Scientist: Which surface of the bacterial co-chaperonin GroES does this nanobody cover? Both chains are numbered sequentially, without an antibody scheme.

Target: MISKKLTPIGDRVVVKPEPEEQKTKSGIVLPDTAKEKPSEGTVVAVGTGRILDNGQKVPIEVKVGDRVIYSKYGGTEVKIDNEEYIILAERDILATKG

Starting nanobody: QVQLQESGGGLVQAGGSLRLSCAVSGSISGIVLMDWYRQAPGKQRELVASLSRRGGTYYADSVKGRFTITRDNAKNTVYLQMNSLKPEDTAVYYCHALSVYGGGGLPASDYWGQGTQVTVSS

Predicted starting complex, target first:
């Protein structure tokens, strides 16, 4: 088996999303949880950082293995080898836990 | 490859405690996340608790304040301490690991244990 390594560029971070609890006790899915509730996940890859207008490089602060809370609305969902991930800009990561 | 083996399940009365263990072996350096899941009869498997490599934790609302996930790196073992157990905690509990290779990258690999039964009687 040949594994393909995908590395994000710039300030991008790849997160493996945690499964979300969206069902009510009656079994009805409440769509407002997908709209307002921040998502959580685990960082599996990070980019090399941003380059500012003056040429300075700002390293990405998030590290592989961090648990993060993020806004999914800014991210791009991707599927690689039947595994789902989300690619986010660092600005879409709201917090690290730990 | 990563191997996971759960232990510590059993029968306990409501209000009691159990500690589950997940022994981890194999290529452990790539593990970025350790989880406990559970599956009750007729229900979907649900995430119970998570511990990221850098220490971040998550608990499902139904167990928050009662369950604690910890890790002993010297023993390569992850624990789930379950206190104040309720009959609705009855399930097969599964250990899960998410692993990356080469210091990070895609795709990550999922590994599962065989599961251990927890039964809470009233």
């Amino acid at each position: 088996m040949i594994s393909k390594k995908l590395t994000p560029i710039g300030d991008r971070v790849v997160v493996k999303p945690e499964p979300e609890e969206q069902k009510t006790k009656s079994g009805i899915v409440l769509p407002d949880t997908a709209k307002e509730k921040p998502s959580e996940g685990t960082v599996v890859a990070v980019g090399t950082g941003r380059i500012l207008d003056n040429g300075q490089k700002v390293p990405i602060e998030v590290k592989v293995g961090d648990r993060v809370i993020y806004s999914k609305y800014g991210g791009t969902e991707v599927k690689i080898d039947n595994e789902e991930y989300i690619i986010l800009a660092e600005r879409d990561i709201l917090a690290t836990k730990g | 490859q990563v191997q996971l083996q759960e232990s510590g399940g059993g029968l306990v009365q409501a209000g009691g405690s159990l500690r589950l263990s997940c022994a981890v072996s194999g290529s452990i350096s790539g593990i970025v996340l350790m989880d406990w899941y559970r599956q009750a009869p007729g229900k979907q498997r649900e995430l119970v608790a998570s511990l990221s490599r850098r220490g971040g934790t998550y608990y499902a609302d139904s167990v928050k304040g009662r369950f604690t996930i910890t890790r002993d790196n010297a023993k390569n073992t992850v624990y789930l301490q379950m206190n104040s157990l309720k009959p609705e905690d009855t399930a097969v509990y599964y250990c899960h690991a998410l692993s990356v290779y080469g210091g990070g990258g895609l795709p990550a690999s999922d590994y599962w244990g065989q599961g251990t039964q927890v039964t809470v009687s009233s």

Colleague: It covers strands and adjoining loops, with a hydrophobic patch around the target's Val14, Val44 and Tyr85 and a charged stretch from Lys63 to Arg67. All structures and binding effects here are computed, not measured, and may be mistaken.

Scientist: The first step mutates the nanobody's Ser52 to Tyr in CDR2 and Gly103 to Glu in CDR3. What happens?

Colleague: The predicted effect is negative. Ser52 hydrogen-bonds to the backbone of the target's Gly65, while Gly103 only grazes its Val64. Tyrosine may be too bulky, but the variant has no reliable placement, and either mutation could be responsible.

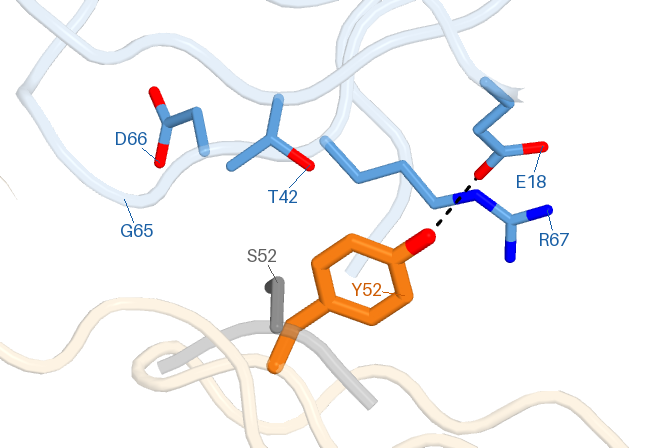
Ser52 to Tyr near the target's Gly65 and Arg67, with the old side chain gray, the new one orange and target residues blue. The close-ups each come from a single predicted structure, whose polar contacts are dashed; the text counts only contacts that most of the models share.

Scientist: What about Leu98 to Tyr with Val100 to Ile, both in CDR3?

Colleague: The modelled interface deteriorates. In the baseline, Leu98 rests against the target's Lys16 and Val100 against its Val44. Larger side chains might crowd these contacts, though the new binding geometry is uncertain.

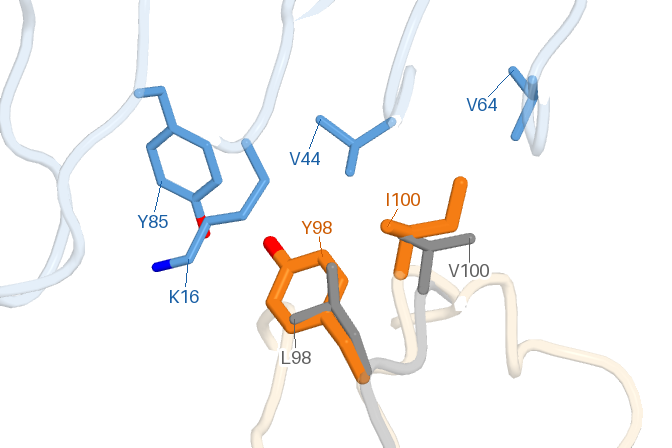
Leu98 to Tyr and Val100 to Ile, overlaid on the baseline pose near target Lys16 and Val44.

Scientist: And Leu33 to Phe in CDR1, with Tyr58 to Arg in CDR2?

Colleague: That is inferior by the score. Leu33 lies against the target's Thr42, and Tyr58 against its Arg67. An arginine there could repel Arg67, but with no dependable pose that is conjecture.

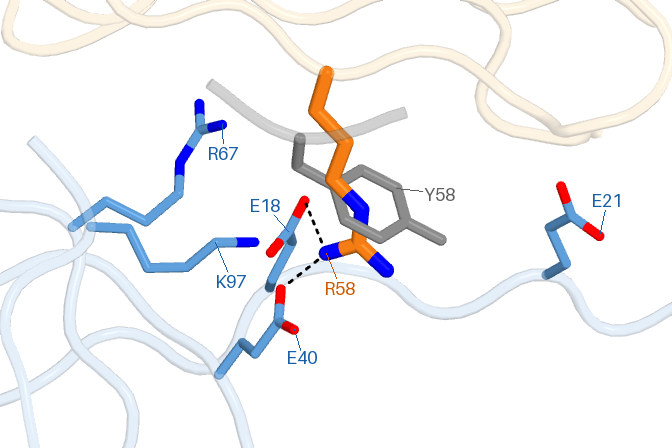
Tyr58 to Arg near target Glu18 and Arg67.

Scientist: How does Ser52 to Ala fare with Gly102 to Asn in CDR3?

Colleague: The modelled interface improves, so this becomes the baseline. Ala52 gives up the hydrogen bond to the target's Gly65 and nestles against Arg67, which may suit a small methyl group. Gly102 skims the target's Lys5, whereas Asn102 makes no lasting contact. Neither mutation can claim the gain alone.

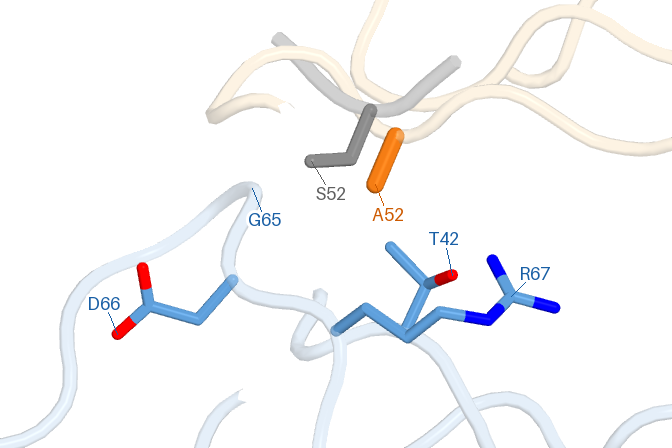
Ser52 to Ala beside target Gly65 and Arg67.

Scientist: Next is Arg54 to Thr in CDR2, with Leu98 to Val.

Colleague: The pair is predicted to weaken binding greatly, and no convincing pose emerges. Arg54 lies along the target's Lys63, Gly65 and Asp66, with a backbone hydrogen bond to Gly65 and a salt bridge to Asp66. Threonine cannot form that bridge, and valine may fall short of the target's Lys16.

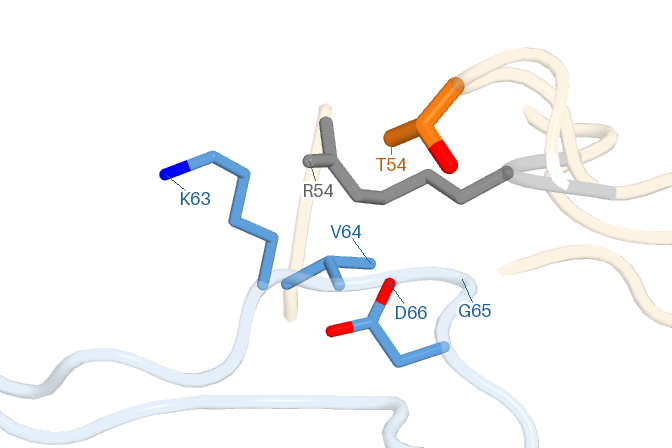
Arg54 to Thr near target Lys63, Gly65 and Asp66.

Scientist: What of Val100 to Trp and Pro107 to Glu, in CDR3?

Colleague: The predicted effect is strongly negative. Tryptophan may not fit where valine meets the target's Val44. Pro107 only brushes the target's Lys4, but its ring could restrain the loop. The variant's placement is too doubtful to separate these ideas.

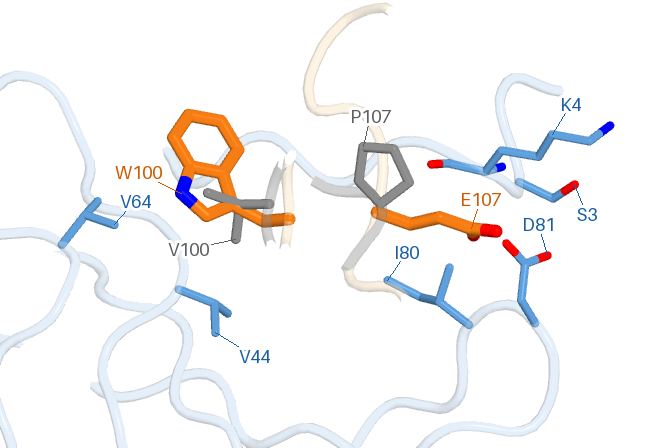
Val100 to Trp and Pro107 to Glu, overlaid on the baseline pose near target Lys4 and Val44.

Scientist: Suppose Leu33 goes to Tyr and Arg54 to Ile.

Colleague: The result is far inferior by the score, with no trustworthy pose. Isoleucine cannot pair with the target's Asp66, and an aromatic ring may crowd its Thr42. Either could contribute.

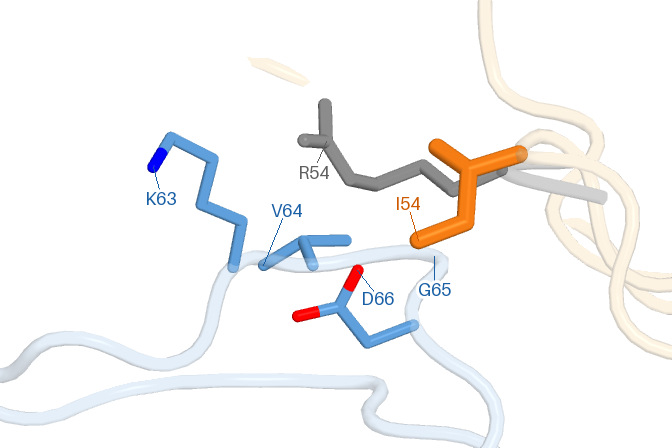
Arg54 to Ile, overlaid on the baseline pose near target Gly65 and Asp66.

Scientist: And Leu33 to Glu by itself?

Colleague: It is predicted to strengthen binding and joins the baseline. Glu33 keeps leucine's packing against the target's Thr42, adds a hydrogen bond to it, and forms a salt bridge with Arg67. A carboxylate seems to use polar partners that leucine cannot.

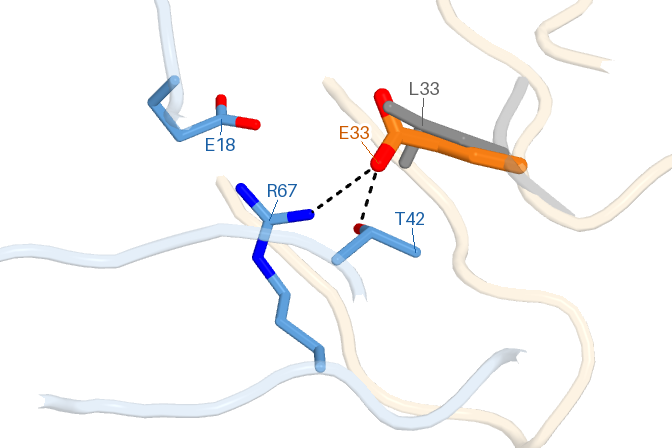
Leu33 to Glu with target Glu18, Thr42 and Arg67.

Scientist: What does Asp110 to Asn do in CDR3?

Colleague: The predicted effect is positive, and Asn110 is carried forward. Aspartate sits near the target's Glu83, acid against acid, whereas the neutral amide hydrogen-bonds to it, probably turning repulsion into attraction. Elsewhere, the nanobody's Ser50 gains a hydrogen bond to the target's Arg67, Tyr58 stops packing against Glu18 and Arg67, and the nanobody's Asp35 comes near the like-charged Glu18.

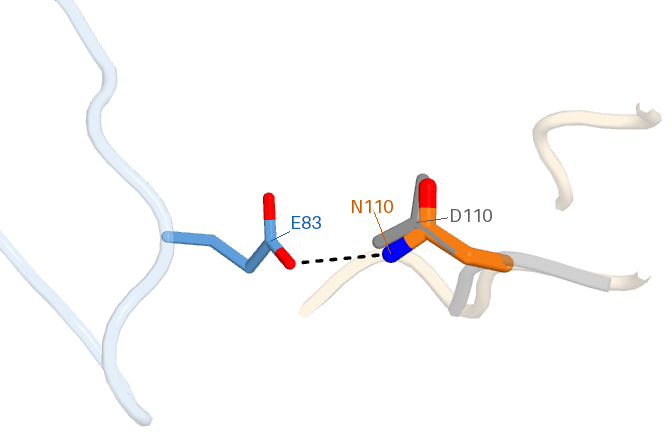
Asp110 to Asn beside target Glu83.

Scientist: How about Arg54 to Lys?

Colleague: The modelled interface deteriorates sharply, and the complex has no well-defined arrangement. Since this mutation stands alone, positive charge is apparently not enough. Arginine's reach and flat guanidinium group may be needed to engage the target's Asp66, which also fits the threonine and isoleucine steps.

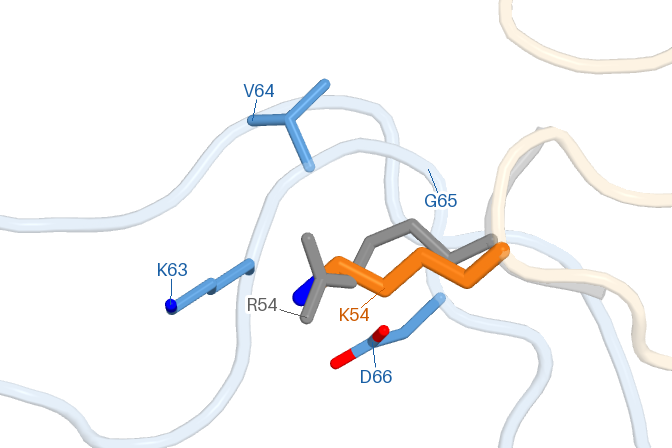
Arg54 to Lys, overlaid on the baseline pose near target Lys63 and Asp66.

Scientist: Then comes Tyr58 to Ser, with Ala108 to Val in CDR3.

Colleague: That is superior by the score, and both enter the baseline. Tyr58 by now hydrogen-bonds to the target's Glu21, and Ser58 bonds to Glu18 instead. Val108 keeps alanine's packing and backbone hydrogen bond with the target's Tyr85 while also reaching Val44 and Glu83, plausibly filling spare room. The nanobody's Glu33 and Asp35 no longer sit close to Glu18, though its Asp61 loses a salt bridge to the target's Lys37. The two mutations' shares remain unknown.

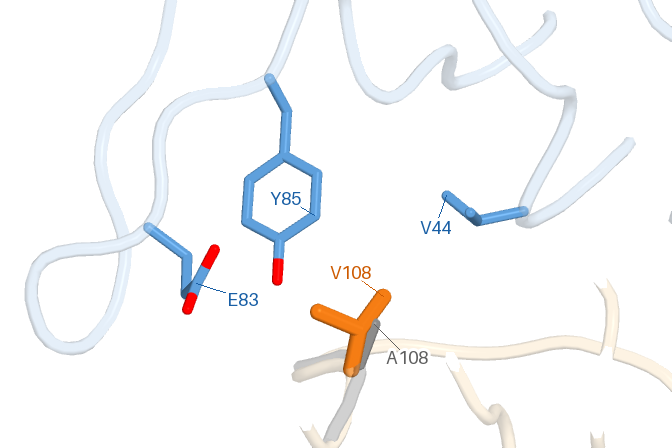
Ala108 to Val among target Val44, Glu83 and Tyr85.

Scientist: What follows from Ile28 to Thr in CDR1, with Pro107 to Thr?

Colleague: They are predicted to weaken binding. Position 28 has no persistent target contact either way. Thr107 leans on the target's Ile2, and the nanobody's Leu106 gains Ala45 and a backbone hydrogen bond to Leu6. But Leu106 leaves Val14 and Tyr85, and the nanobody's Gly105 loses its backbone bond to Val44, suggesting a shifted loop.

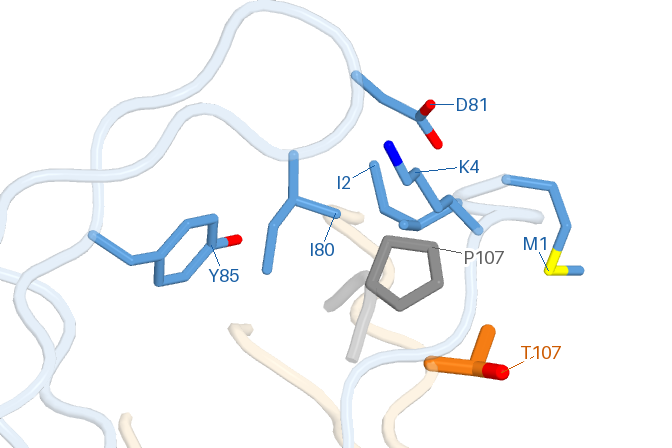
Pro107 to Thr near target Ile2, Ile80 and Tyr85.

Scientist: And Pro107 to Thr alone?

Colleague: The predicted effect is heavily negative. Proline lightly touches the target's Ile80, Asp81 and Tyr85, and threonine just skims Ser3. Leu106 again trades Tyr85 for Ala45, Gly105 loses its bond to Val44, and Val108 loses Glu83. I infer that proline holds its neighbours in position.

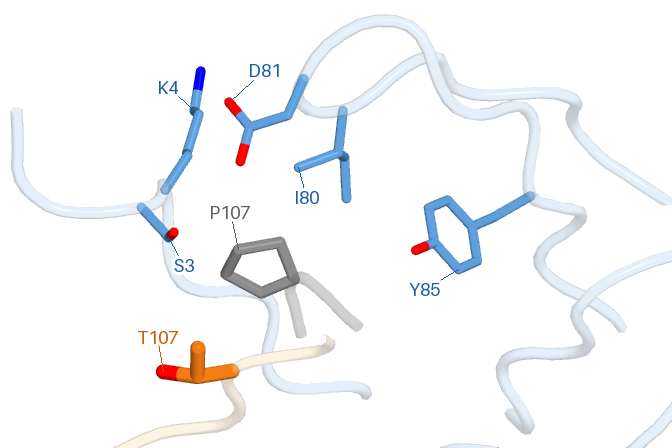
Pro107 to Thr near target Ser3, Ile80 and Tyr85.

Scientist: What about Arg53 to Ser in CDR2?

Colleague: The predicted effect is about neutral, so the baseline keeps arginine. Its hydrogen bond to the backbone of the target's Val64 gives way to a faint contact with Gly65. New packing, of Ser58 on the target's Arg67 and Leu106 on its Ile80, may compensate.

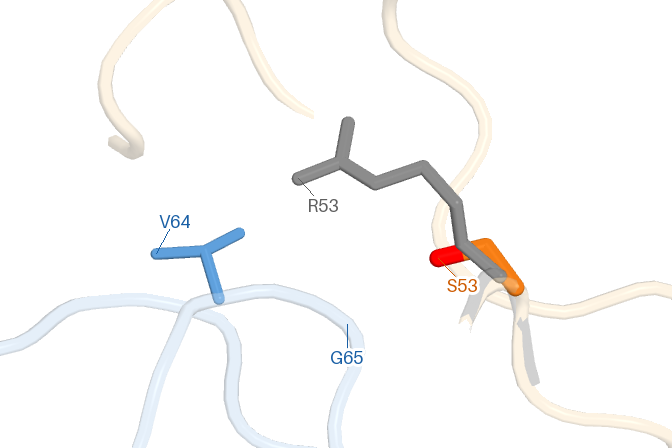
Arg53 to Ser beside target Val64 and Gly65.

Scientist: How does Val108 to Leu compare?

Colleague: It is inferior by the score. Leucine retains the target's Val44 and Tyr85, including the backbone hydrogen bond, but touches Lys16 instead of Glu83. Compact valine may fit better, though the contacts alone do not settle why.

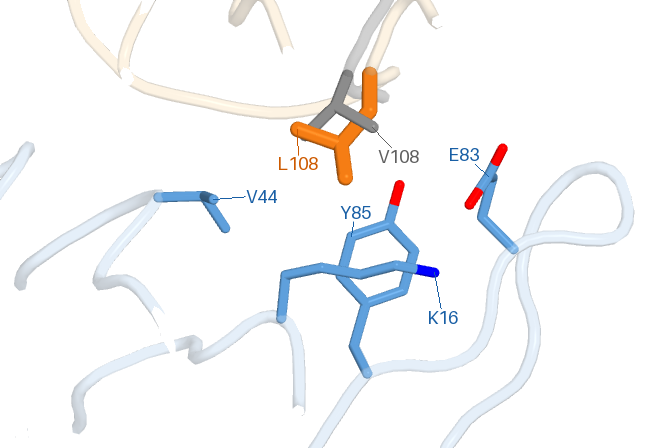
Val108 to Leu among target Lys16, Val44, Glu83 and Tyr85.

Scientist: And Gly103 to Ala with Pro107 to Thr?

Colleague: The modelled interface deteriorates badly. Ala103 loses glycine's slight contact with the target's Val64, and Thr107 merely grazes Ser3 and Lys4. Leu106 again leaves Val14 and Tyr85 for Ala45, and Gly105's bond to Val44 disappears. This resembles Thr107 alone, so alanine's role is unclear.

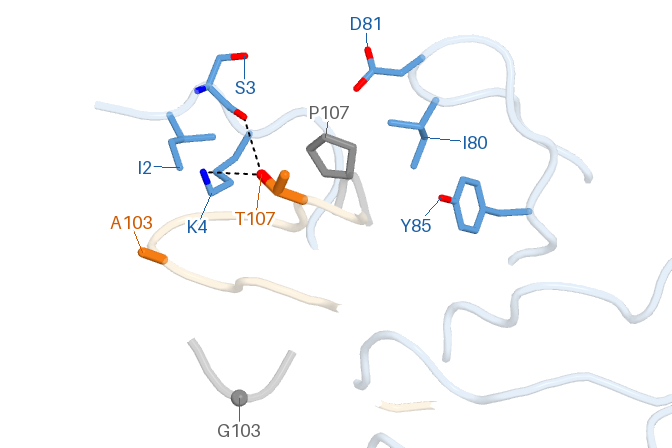
Gly103 to Ala and Pro107 to Thr, with target Ser3, Lys4 and Tyr85.

Scientist: Which design comes out best overall?

Colleague: The one carrying Leu33 to Glu, Ser52 to Ala, Tyr58 to Ser, Gly102 to Asn, Ala108 to Val and Asp110 to Asn. It is far superior to the start by the score, with moderate confidence in its modelled interface.

Final nanobody: QVQLQESGGGLVQAGGSLRLSCAVSGSISGIVEMDWYRQAPGKQRELVASLARRGGTSYADSVKGRFTITRDNAKNTVYLQMNSLKPEDTAVYYCHALSVYNGGGLPVSNYWGQGTQVTVSS

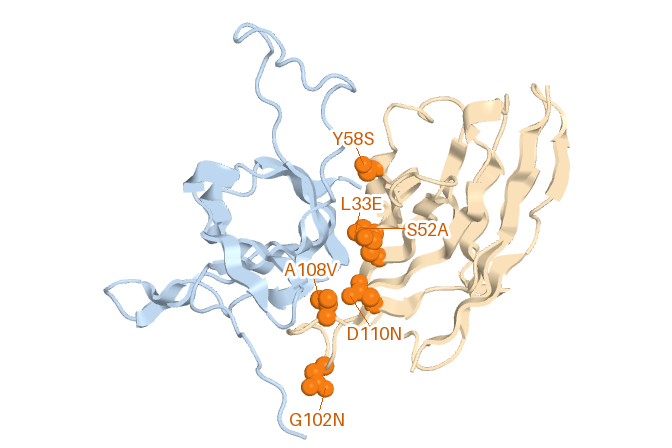
The final complex, with the target pale blue, the nanobody pale orange and mutated side chains as orange spheres.

Scientist: So what does this target want from a binder?

Colleague: On the charged stretch, the predictions favor arginine at nanobody position 54 for the target's Asp66, and glutamate at 33 for its Thr42 and Arg67. Neutral asparagine at 110 suits the target's Glu83. Small residues at 52 and 58 also look useful, though each arrives with another mutation.

On the hydrophobic patch, they favor Leu106 against the target's Leu6, Val14, Val44 and Tyr85, compact valine at 108, and Gly105 bonded to Val44's backbone, with Pro107 apparently shaping the loop. They argue against replacing Arg54 or Pro107, lengthening 108 to leucine, or setting an acid beside Glu83. More tentatively, they disfavor aromatic rings at 33, 52, 98 and 100.